Student: How can a minibinder grip a surface where hydrophobic and aromatic side chains lie among charges of both signs? That is the problem at this site on a Fusobacterium N-acetyltransferase.

The target is: MITIREFLEKDIDNKIKWVNDPENNKYLHYELPLELEKTKRWFKTKNNKSRYDAVIEYDGVAVGLIGILNINDKVGEYYILMGEKKFKNKGIAKVASQLIIEYGNRILKLNRLIGYTEINNQNMKNLFFSLNFKEKRILKEYAINRGRKVDVYFYEYTY

The starting binder is: MTIPEALERAVEIGGKSALEAFLDLAEENGLDEDEVIRYAGRLHQFARRHELSEEDAIDAFLAR

This is the structural model for those sequences.
């Protein structure tokens, strides 16, 4: 059973482990490595009116992170990180994403979601397509990753 | 209007993402789209690296 629940302080250790894992962080833009005290300060100071951070659970086991950032006037930025390797490629990301999309409209009252992914992140492009996000444009040289300028796809979901 | 000024205005515009508002303002004011996209990208990555809100990221980024 796939569910999402609010990210709590107890989830910080998993966030650190998952973000610092080289198998997960190829396309992430965090300052690596994530550190415990900085992450605790982030948790205590983040503005929960402009974001919703959640944990993906599979049969009660935390397996990833999901949420909506930068909420402004009914628009938010969707994100997901599947943290546990053995739970990847099992359709969990799609189901969890459908849950956060529904939460975004019903609870957060959003009417649009946006998303970004580096041009070479095929898994994330496939996920956006499966969720009916529309590819709106290519943002040329939008990111720098490991010393290289990379293009980023910009996606939109309209409720 | 300068690129930094357009960025500050963009976060005040409702009904669209800051990126979309920024691109719209750039077009309206004849700013170079490629430069605007790269500038927005640097800001977006800065915010992600430091886990900042857009507002906090803009303030910190422009102070650099």
């Amino acid at each position: 059973m796939i569910t999402i629940r609010e990210f709590l302080e107890k989830d910080i250790d998993n966030k650190i482990k998952w973000v610092n894992d080289p198998e997960n962080n190829k396309y992430l833009h965090y300052e690596l490595p994530l550190e415990l005290e900085k992450t605790k300060r982030w948790f205590k100071t983040k503005n929960n009116k402009s974001r919703y951070d959640a944990v993906i659970e599979y049969d009660g086991v935390a397996v990833g992170l999901i949420g909506i950032l930068n909420i402004n006037d009914k628009v938010g930025e969707y994100y997901i990180l599947m943290g546990e390797k053995k739970f990847k490629n099992k359709g969990i990301a799609k189901v969890a994403s459908q849950l956060i999309i529904e939460y975004g409209n019903r609870i957060l009252k959003l009417n649009r979601l946006i998303g970004y992914t580096e041009i070479n992140n095929q898994n994330m492009k496939n996920l956006f397509f499966s969720l009916n996000f529309k590819e709106k444009r290519i943002l040329k040289e939008y990111a720098i990753n490991r010393g290289r300028k990379v293009d980023v796809y910009f996606y939109e979901y309209t409720y | 209007m300068t690129i930094p000024e357009a960025l500050e205005r963009a976060v005040e515009i409702g009904g669209k993402s800051a990126l979309e508002a920024f691109l719209d303002l750039a077009e309206e004011n004849g700013l170079d789209e490629d430069e605007v996209i790269r500038y927005a990208g640097r800001l977006h990555q800065f915010a992600r690296r430091h886990e900042l809100s857009e507002e906090d990221a803009i303030d910190a980024f422009l102070a650099r």

Tutor: The structures here are predicted, and every verdict on binding is computed from them rather than measured. Each round alters the parent sequence, the best binder so far. Residues are the binder's unless marked as the target's.

Student: What does E54Q do? In helix 4, E54 rests against target N70.

Tutor: It is predicted to be tolerated, and the parent stays. Glutamine only brushes that asparagine, and the charge seems dispensable.

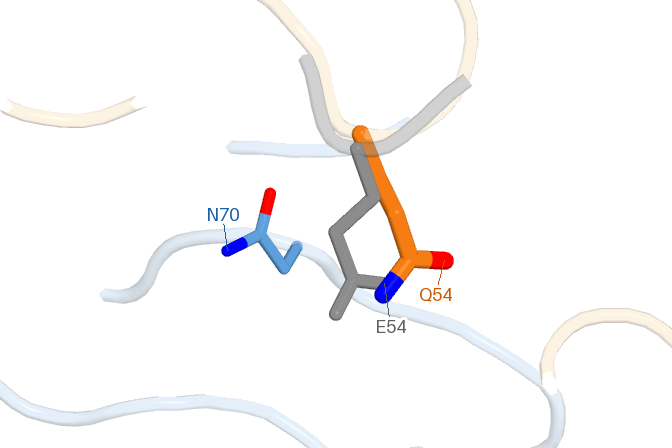
E54Q beside target N70, with the old side chain gray, the new one orange and target residues blue. Only one of the repeated predictions is pictured each time, with dashes for its possible hydrogen bonds; the text follows the consensus of the predictions, so the two can differ.

Student: And G14P, at a loop glycine grazing target D73?

Tutor: This is predicted to improve binding and is carried forward. Proline makes little contact itself, but I13 and K16 gain backbone hydrogen bonds to target N72, while G15 loses those to target D73 and R112. Proline's restricted backbone may settle the loop into a useful shape.

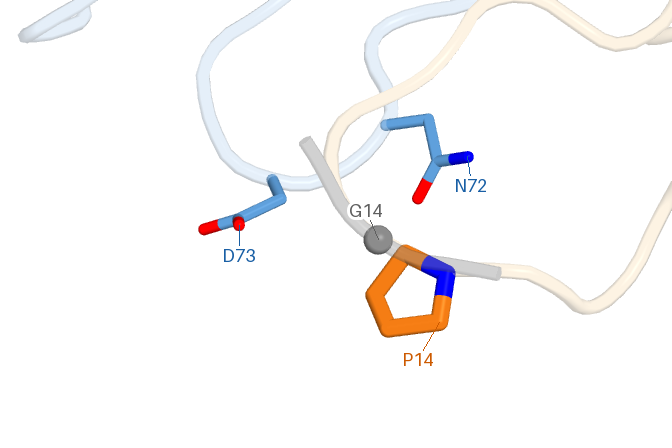
G14P with target N72 and D73.

Student: E54 now has a backbone hydrogen bond to target N70. What about E54A?

Tutor: It is computed to be unfavorable. That bond survives, but the loop's bonds to target N72 go. Since glutamine is tolerated, lost bulk is a likelier cause than lost charge.

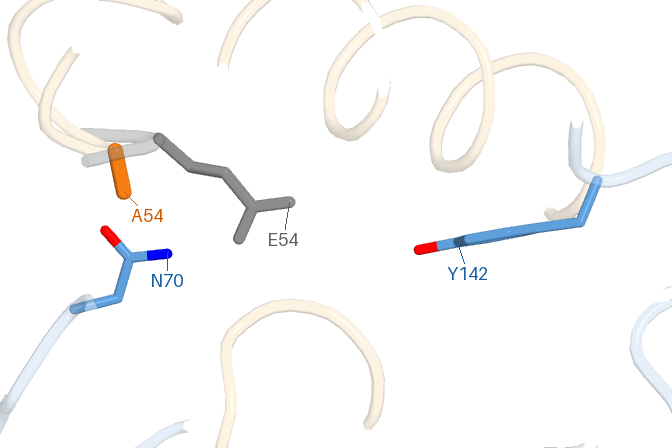
E54A with target N70 and Y142.

Student: In helix 3, R49 bonds to target H29, backbone to backbone. How does R49K fare?

Tutor: Predicted binding is about level, so the parent stands. Lysine preserves the bond and the positive charge, and leans on target E31.

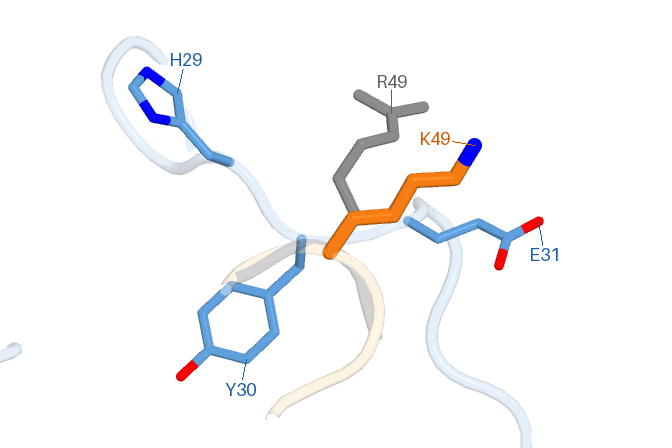
R49K with target H29, Y30 and E31.

Student: G41, also in helix 3, just reaches target Y142. What happens with G41F?

Tutor: It is predicted to be severely damaging. The binder cannot be placed reliably, perhaps because the helix lies too close to the target to fit a ring.

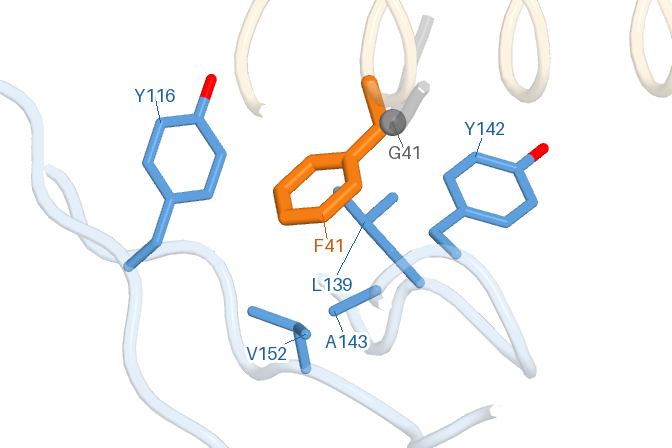
G41F with target Y116, L139 and Y142.

Student: Take E20D, G41I and E51D together. G41 lies by target Y142, E20 in helix 2 pairs with target R112, and loop residue E51 pairs with target K15 while touching target Y30 and W42.

Tutor: They are predicted to impair binding greatly, leaving no trustworthy arrangement. Crowding at 41 would fit G41F, though shorter acids might also miss their partners.

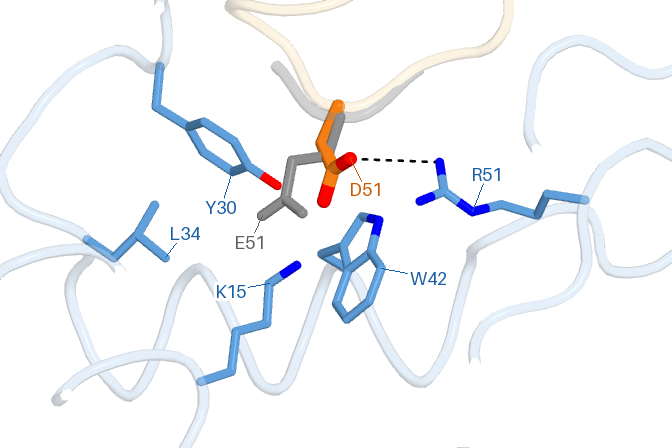
E51D with target K15, Y30 and W42.

Student: What of S17R, L23V and R49S? Loop residue S17 skims target V75 and I114, L23 in helix 2 skims target R137, and R49 bonds to target H29.

Tutor: The set is computed to be strongly unfavorable. R17 gains a salt bridge to target E77 and S49 bonds to target E31's backbone, but L19 leaves target L139 and F154. New polar contacts may not repay lost hydrophobic packing, though no single substitution can be blamed.

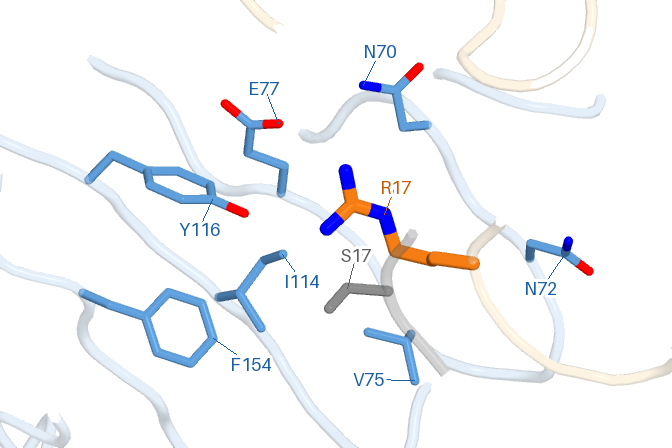
S17R with target V75, E77 and I114.

Student: Q45 in helix 3 lies against target H29, A143 and I144, bonding to the isoleucine's backbone. And Q45D?

Tutor: That is predicted to be very damaging. Aspartate scarcely reaches target A143 and I144, and R42 and H44 also lose hydrogen bonds. It is probably too short, and its side chain cannot donate to a backbone carbonyl.

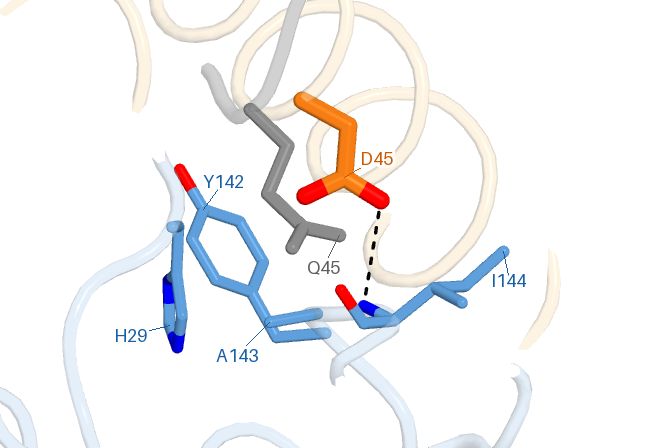
Q45D with target H29, A143 and I144.

Student: Does L23Y matter, given the leucine's faint contact with target R137?

Tutor: It is predicted to impair binding sharply. Tyrosine finds no lasting partner, and L19 again leaves target L139 and F154. Leucine at 23 may help position that neighbor.

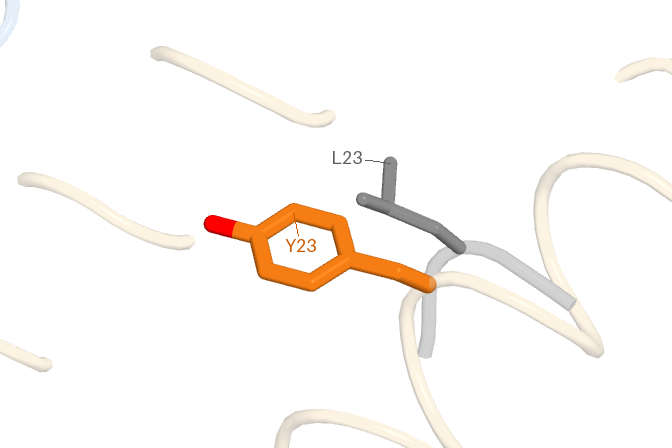
L23Y, with the old binder laid onto the new pose.

Student: This round combines G15K, H50E and S53D. G15 grazes target D73 and R112, H50 in helix 3 grazes target E31, and loop residue S53 touches target N70.

Tutor: Together they are computed to be unfavorable. D53 gains a salt bridge to target R51 and K15 meets target D73, but E50 sits near the like charge of target E31. That repulsion may contribute.

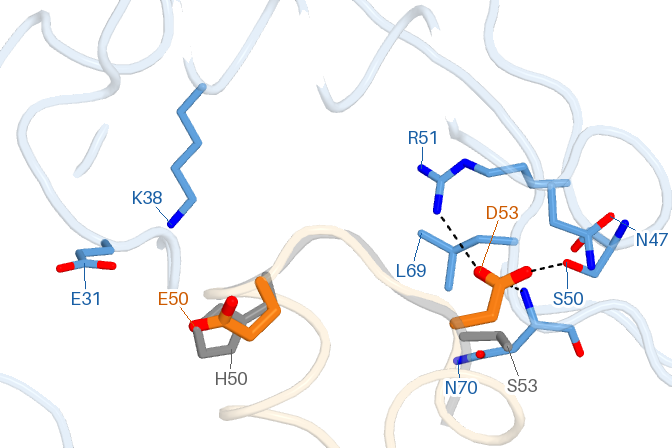
S53D and H50E with target E31, R51 and N70.

Student: What about G15Y alone, at that same lightly touching loop glycine?

Tutor: It is predicted to be highly damaging. Tyrosine lies against target D73 and K74, yet both loop bonds to target N72 vanish. The loop may need glycine's backbone freedom.

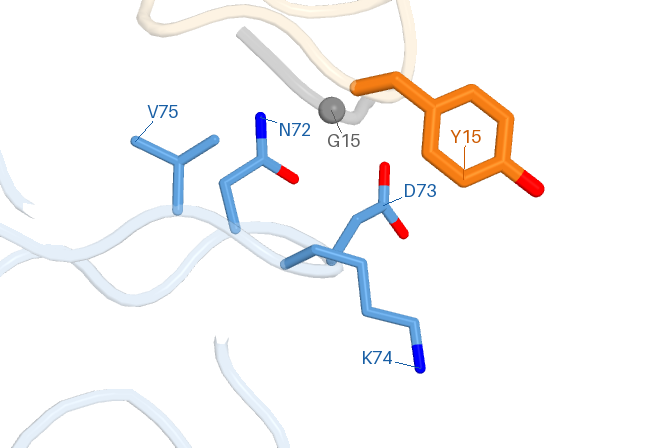
G15Y with target N72, D73 and K74.

Student: Back at E54, with its backbone bond to target N70, how does E54I do?

Tutor: It is predicted to be tolerated, without replacing the parent. Isoleucine keeps the bond and nestles against the asparagine. Alongside glutamine and alanine, this suggests that size matters more than polarity here.

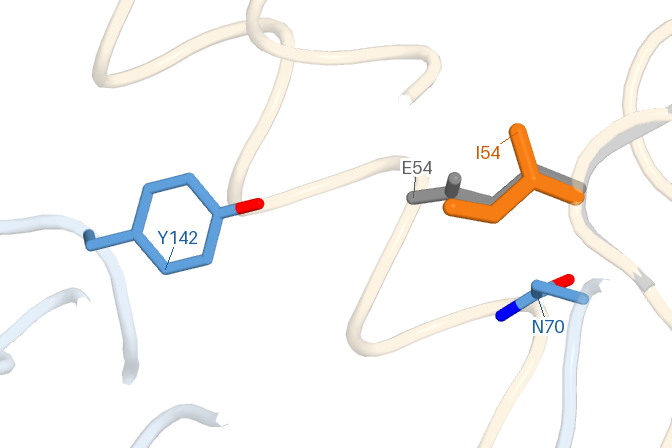
E54I with target N70 and Y142.

Student: I37 in helix 3 presses on target L139. What does I37V change?

Tutor: It is computed to be strongly unfavorable. Valine still meets that leucine, while distant E51 loses backbone bonds to target W42 and R51. The helix may shift, but the contacts don't readily explain so large an effect.

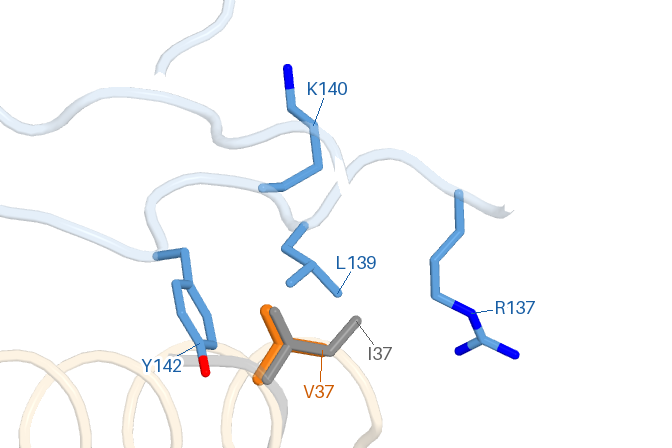
I37V with target L139 and Y142.

Student: And R49K, H50K and R64Q? R49 bonds to target H29, H50 brushes target E31 and K38, and terminal R64 has no stable partner.

Tutor: The trio is predicted to be advantageous and gives the new parent sequence. K49 lies against target Y30 and E31, K50 grazes target E31 and W42, and Q64 stays free. Added positive charge near that glutamate may help. R49K alone is neutral, so the gain presumably involves at least one of the others.

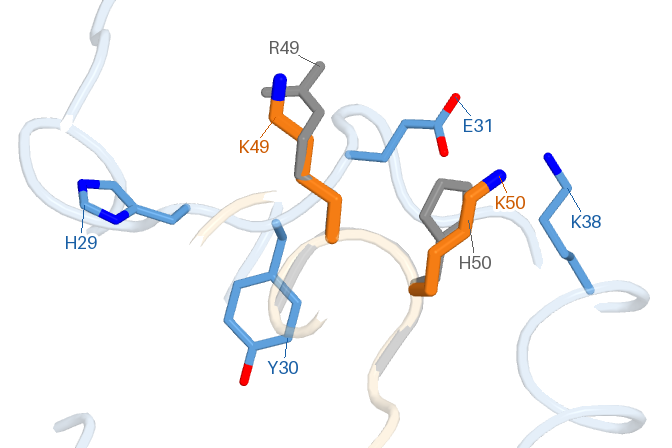
R49K and H50K with target Y30 and E31.

Student: E8K and R9A in helix 1 come with E55K in helix 4. None of the old residues touches the target consistently. What follows?

Tutor: Computed binding hardly moves, and the parent is retained. The new side chains also stay off the interface, which probably explains it.

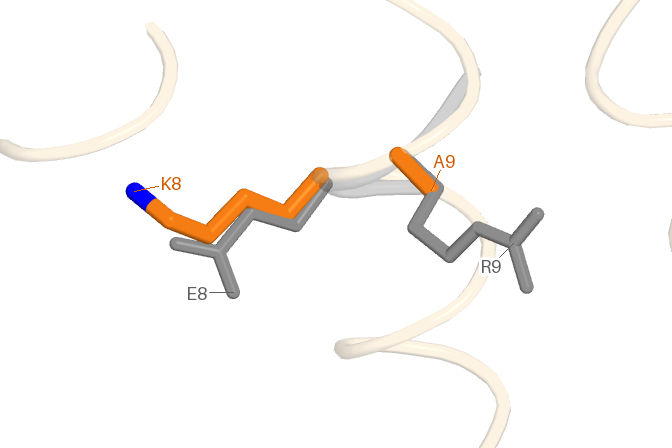
E8K and R9A, with no target residue near enough to draw.

Student: Consider L19V, I37L and Q45T. L19 in helix 2 contacts target L139 and F154, I37 shares that leucine, and Q45 spans target H29, A143 and I144.

Tutor: These are predicted to impair binding. V19 moves to target Y116 and Y142, L37 keeps its partner, and T45 holds only target I144, hydrogen bond included. Shorter side chains may cover the surface less well, but their effects cannot be separated.

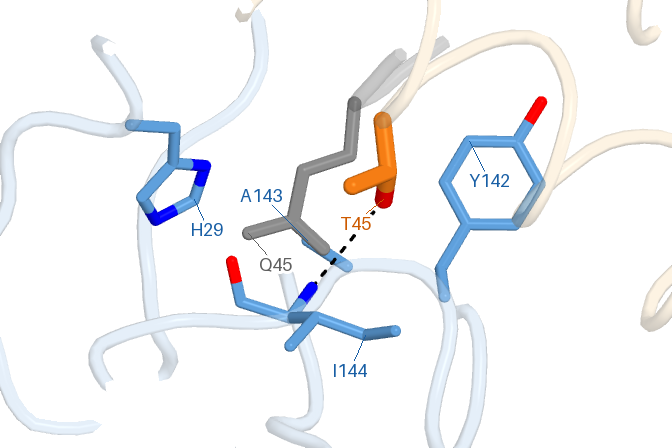
Q45T with target H29, A143 and I144.

Student: How about L19I, H44R and S53D? L19 sits on target L139 and F154, and S53 on target N70. H44 in helix 3 bonds to target E77 and touches target Y116 and Y142.

Tutor: The combination is computed to be unfavorable, although I19 keeps its partners and R44 and D53 form salt bridges to target E77 and R51, respectively. The contacts leave the cause unclear; stripping water from new charges might cost more than pairing returns.

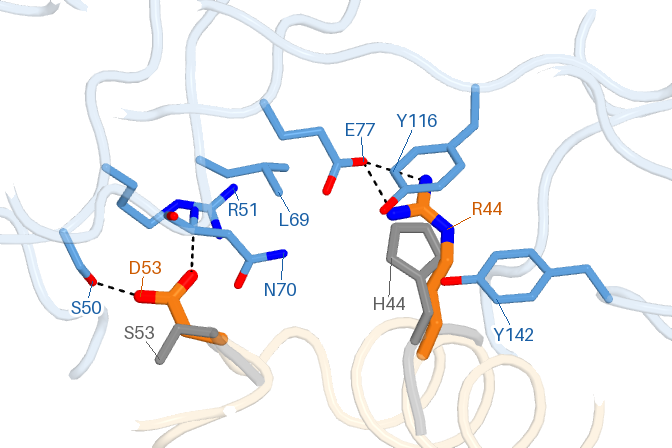
H44R and S53D with target R51, N70, E77 and Y116.

Student: What do P14Y, K49H and E51I do? P14 skims target N72 and D73, K49 meets target Y30 and E31, and E51 pairs with target K15 beside target Y30 and W42.

Tutor: They are predicted to be severely damaging, with no dependable placement of the binder. Losing the salt bridge or the loop's stiffness could each contribute.

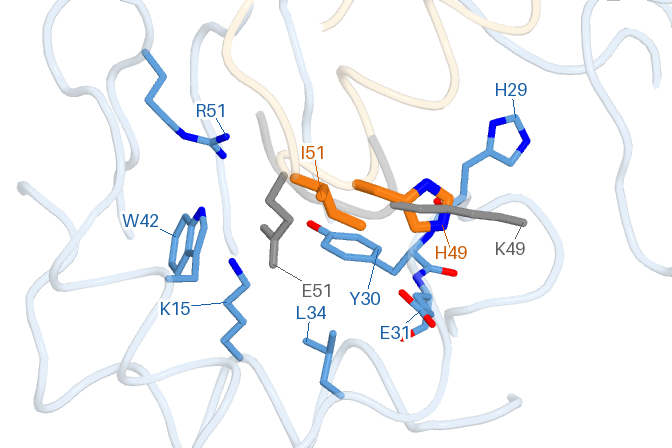
E51I and K49H laid onto the earlier design's pose, with target K15, Y30, E31 and W42.

Student: Which design is best overall?

Tutor: The one carrying G14P, R49K, H50K and R64Q. It is predicted to bind far better than the start, with a confidently modelled interface.

Its sequence is: MTIPEALERAVEIPGKSALEAFLDLAEENGLDEDEVIRYAGRLHQFARKKELSEEDAIDAFLAQ

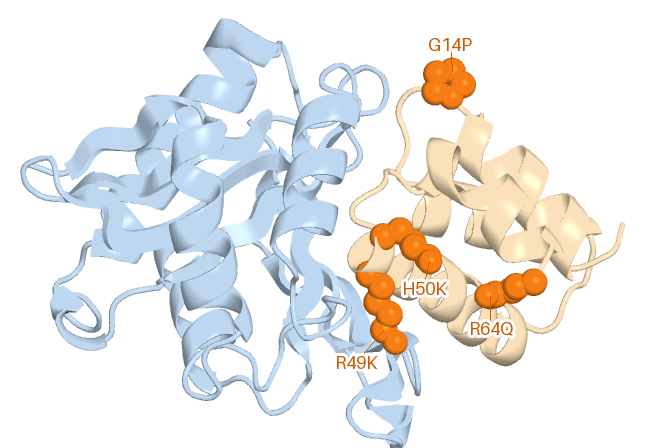
The final complex, with the target pale blue, the binder pale orange and side chains that differ from the start as orange spheres.

Student: So what does this target want from a binder?

Tutor: The predictions favor a closely fitted helix 3: isoleucine at 37 on target L139, tiny glycine at 41, and glutamine at 45 reaching the backbone of target I144. Nearby, they favor L19 against target L139 and F154, leucine at 23, and proline then glycine at 14 and 15, in a loop bonded to target N72.

Around that core, the favored design pairs E20, E33 and E51 with target R112, R137 and K15, respectively, sets H44 and R48 against target E77, and puts lysines near target E31, though most of these are not tested singly. Position 54 seems to need more bulk than alanine, but no charge.

The predictions argue against bulk at 41, tyrosine at 15 or 23, shortening 37 or 45, and giving up close packing for extra salt bridges.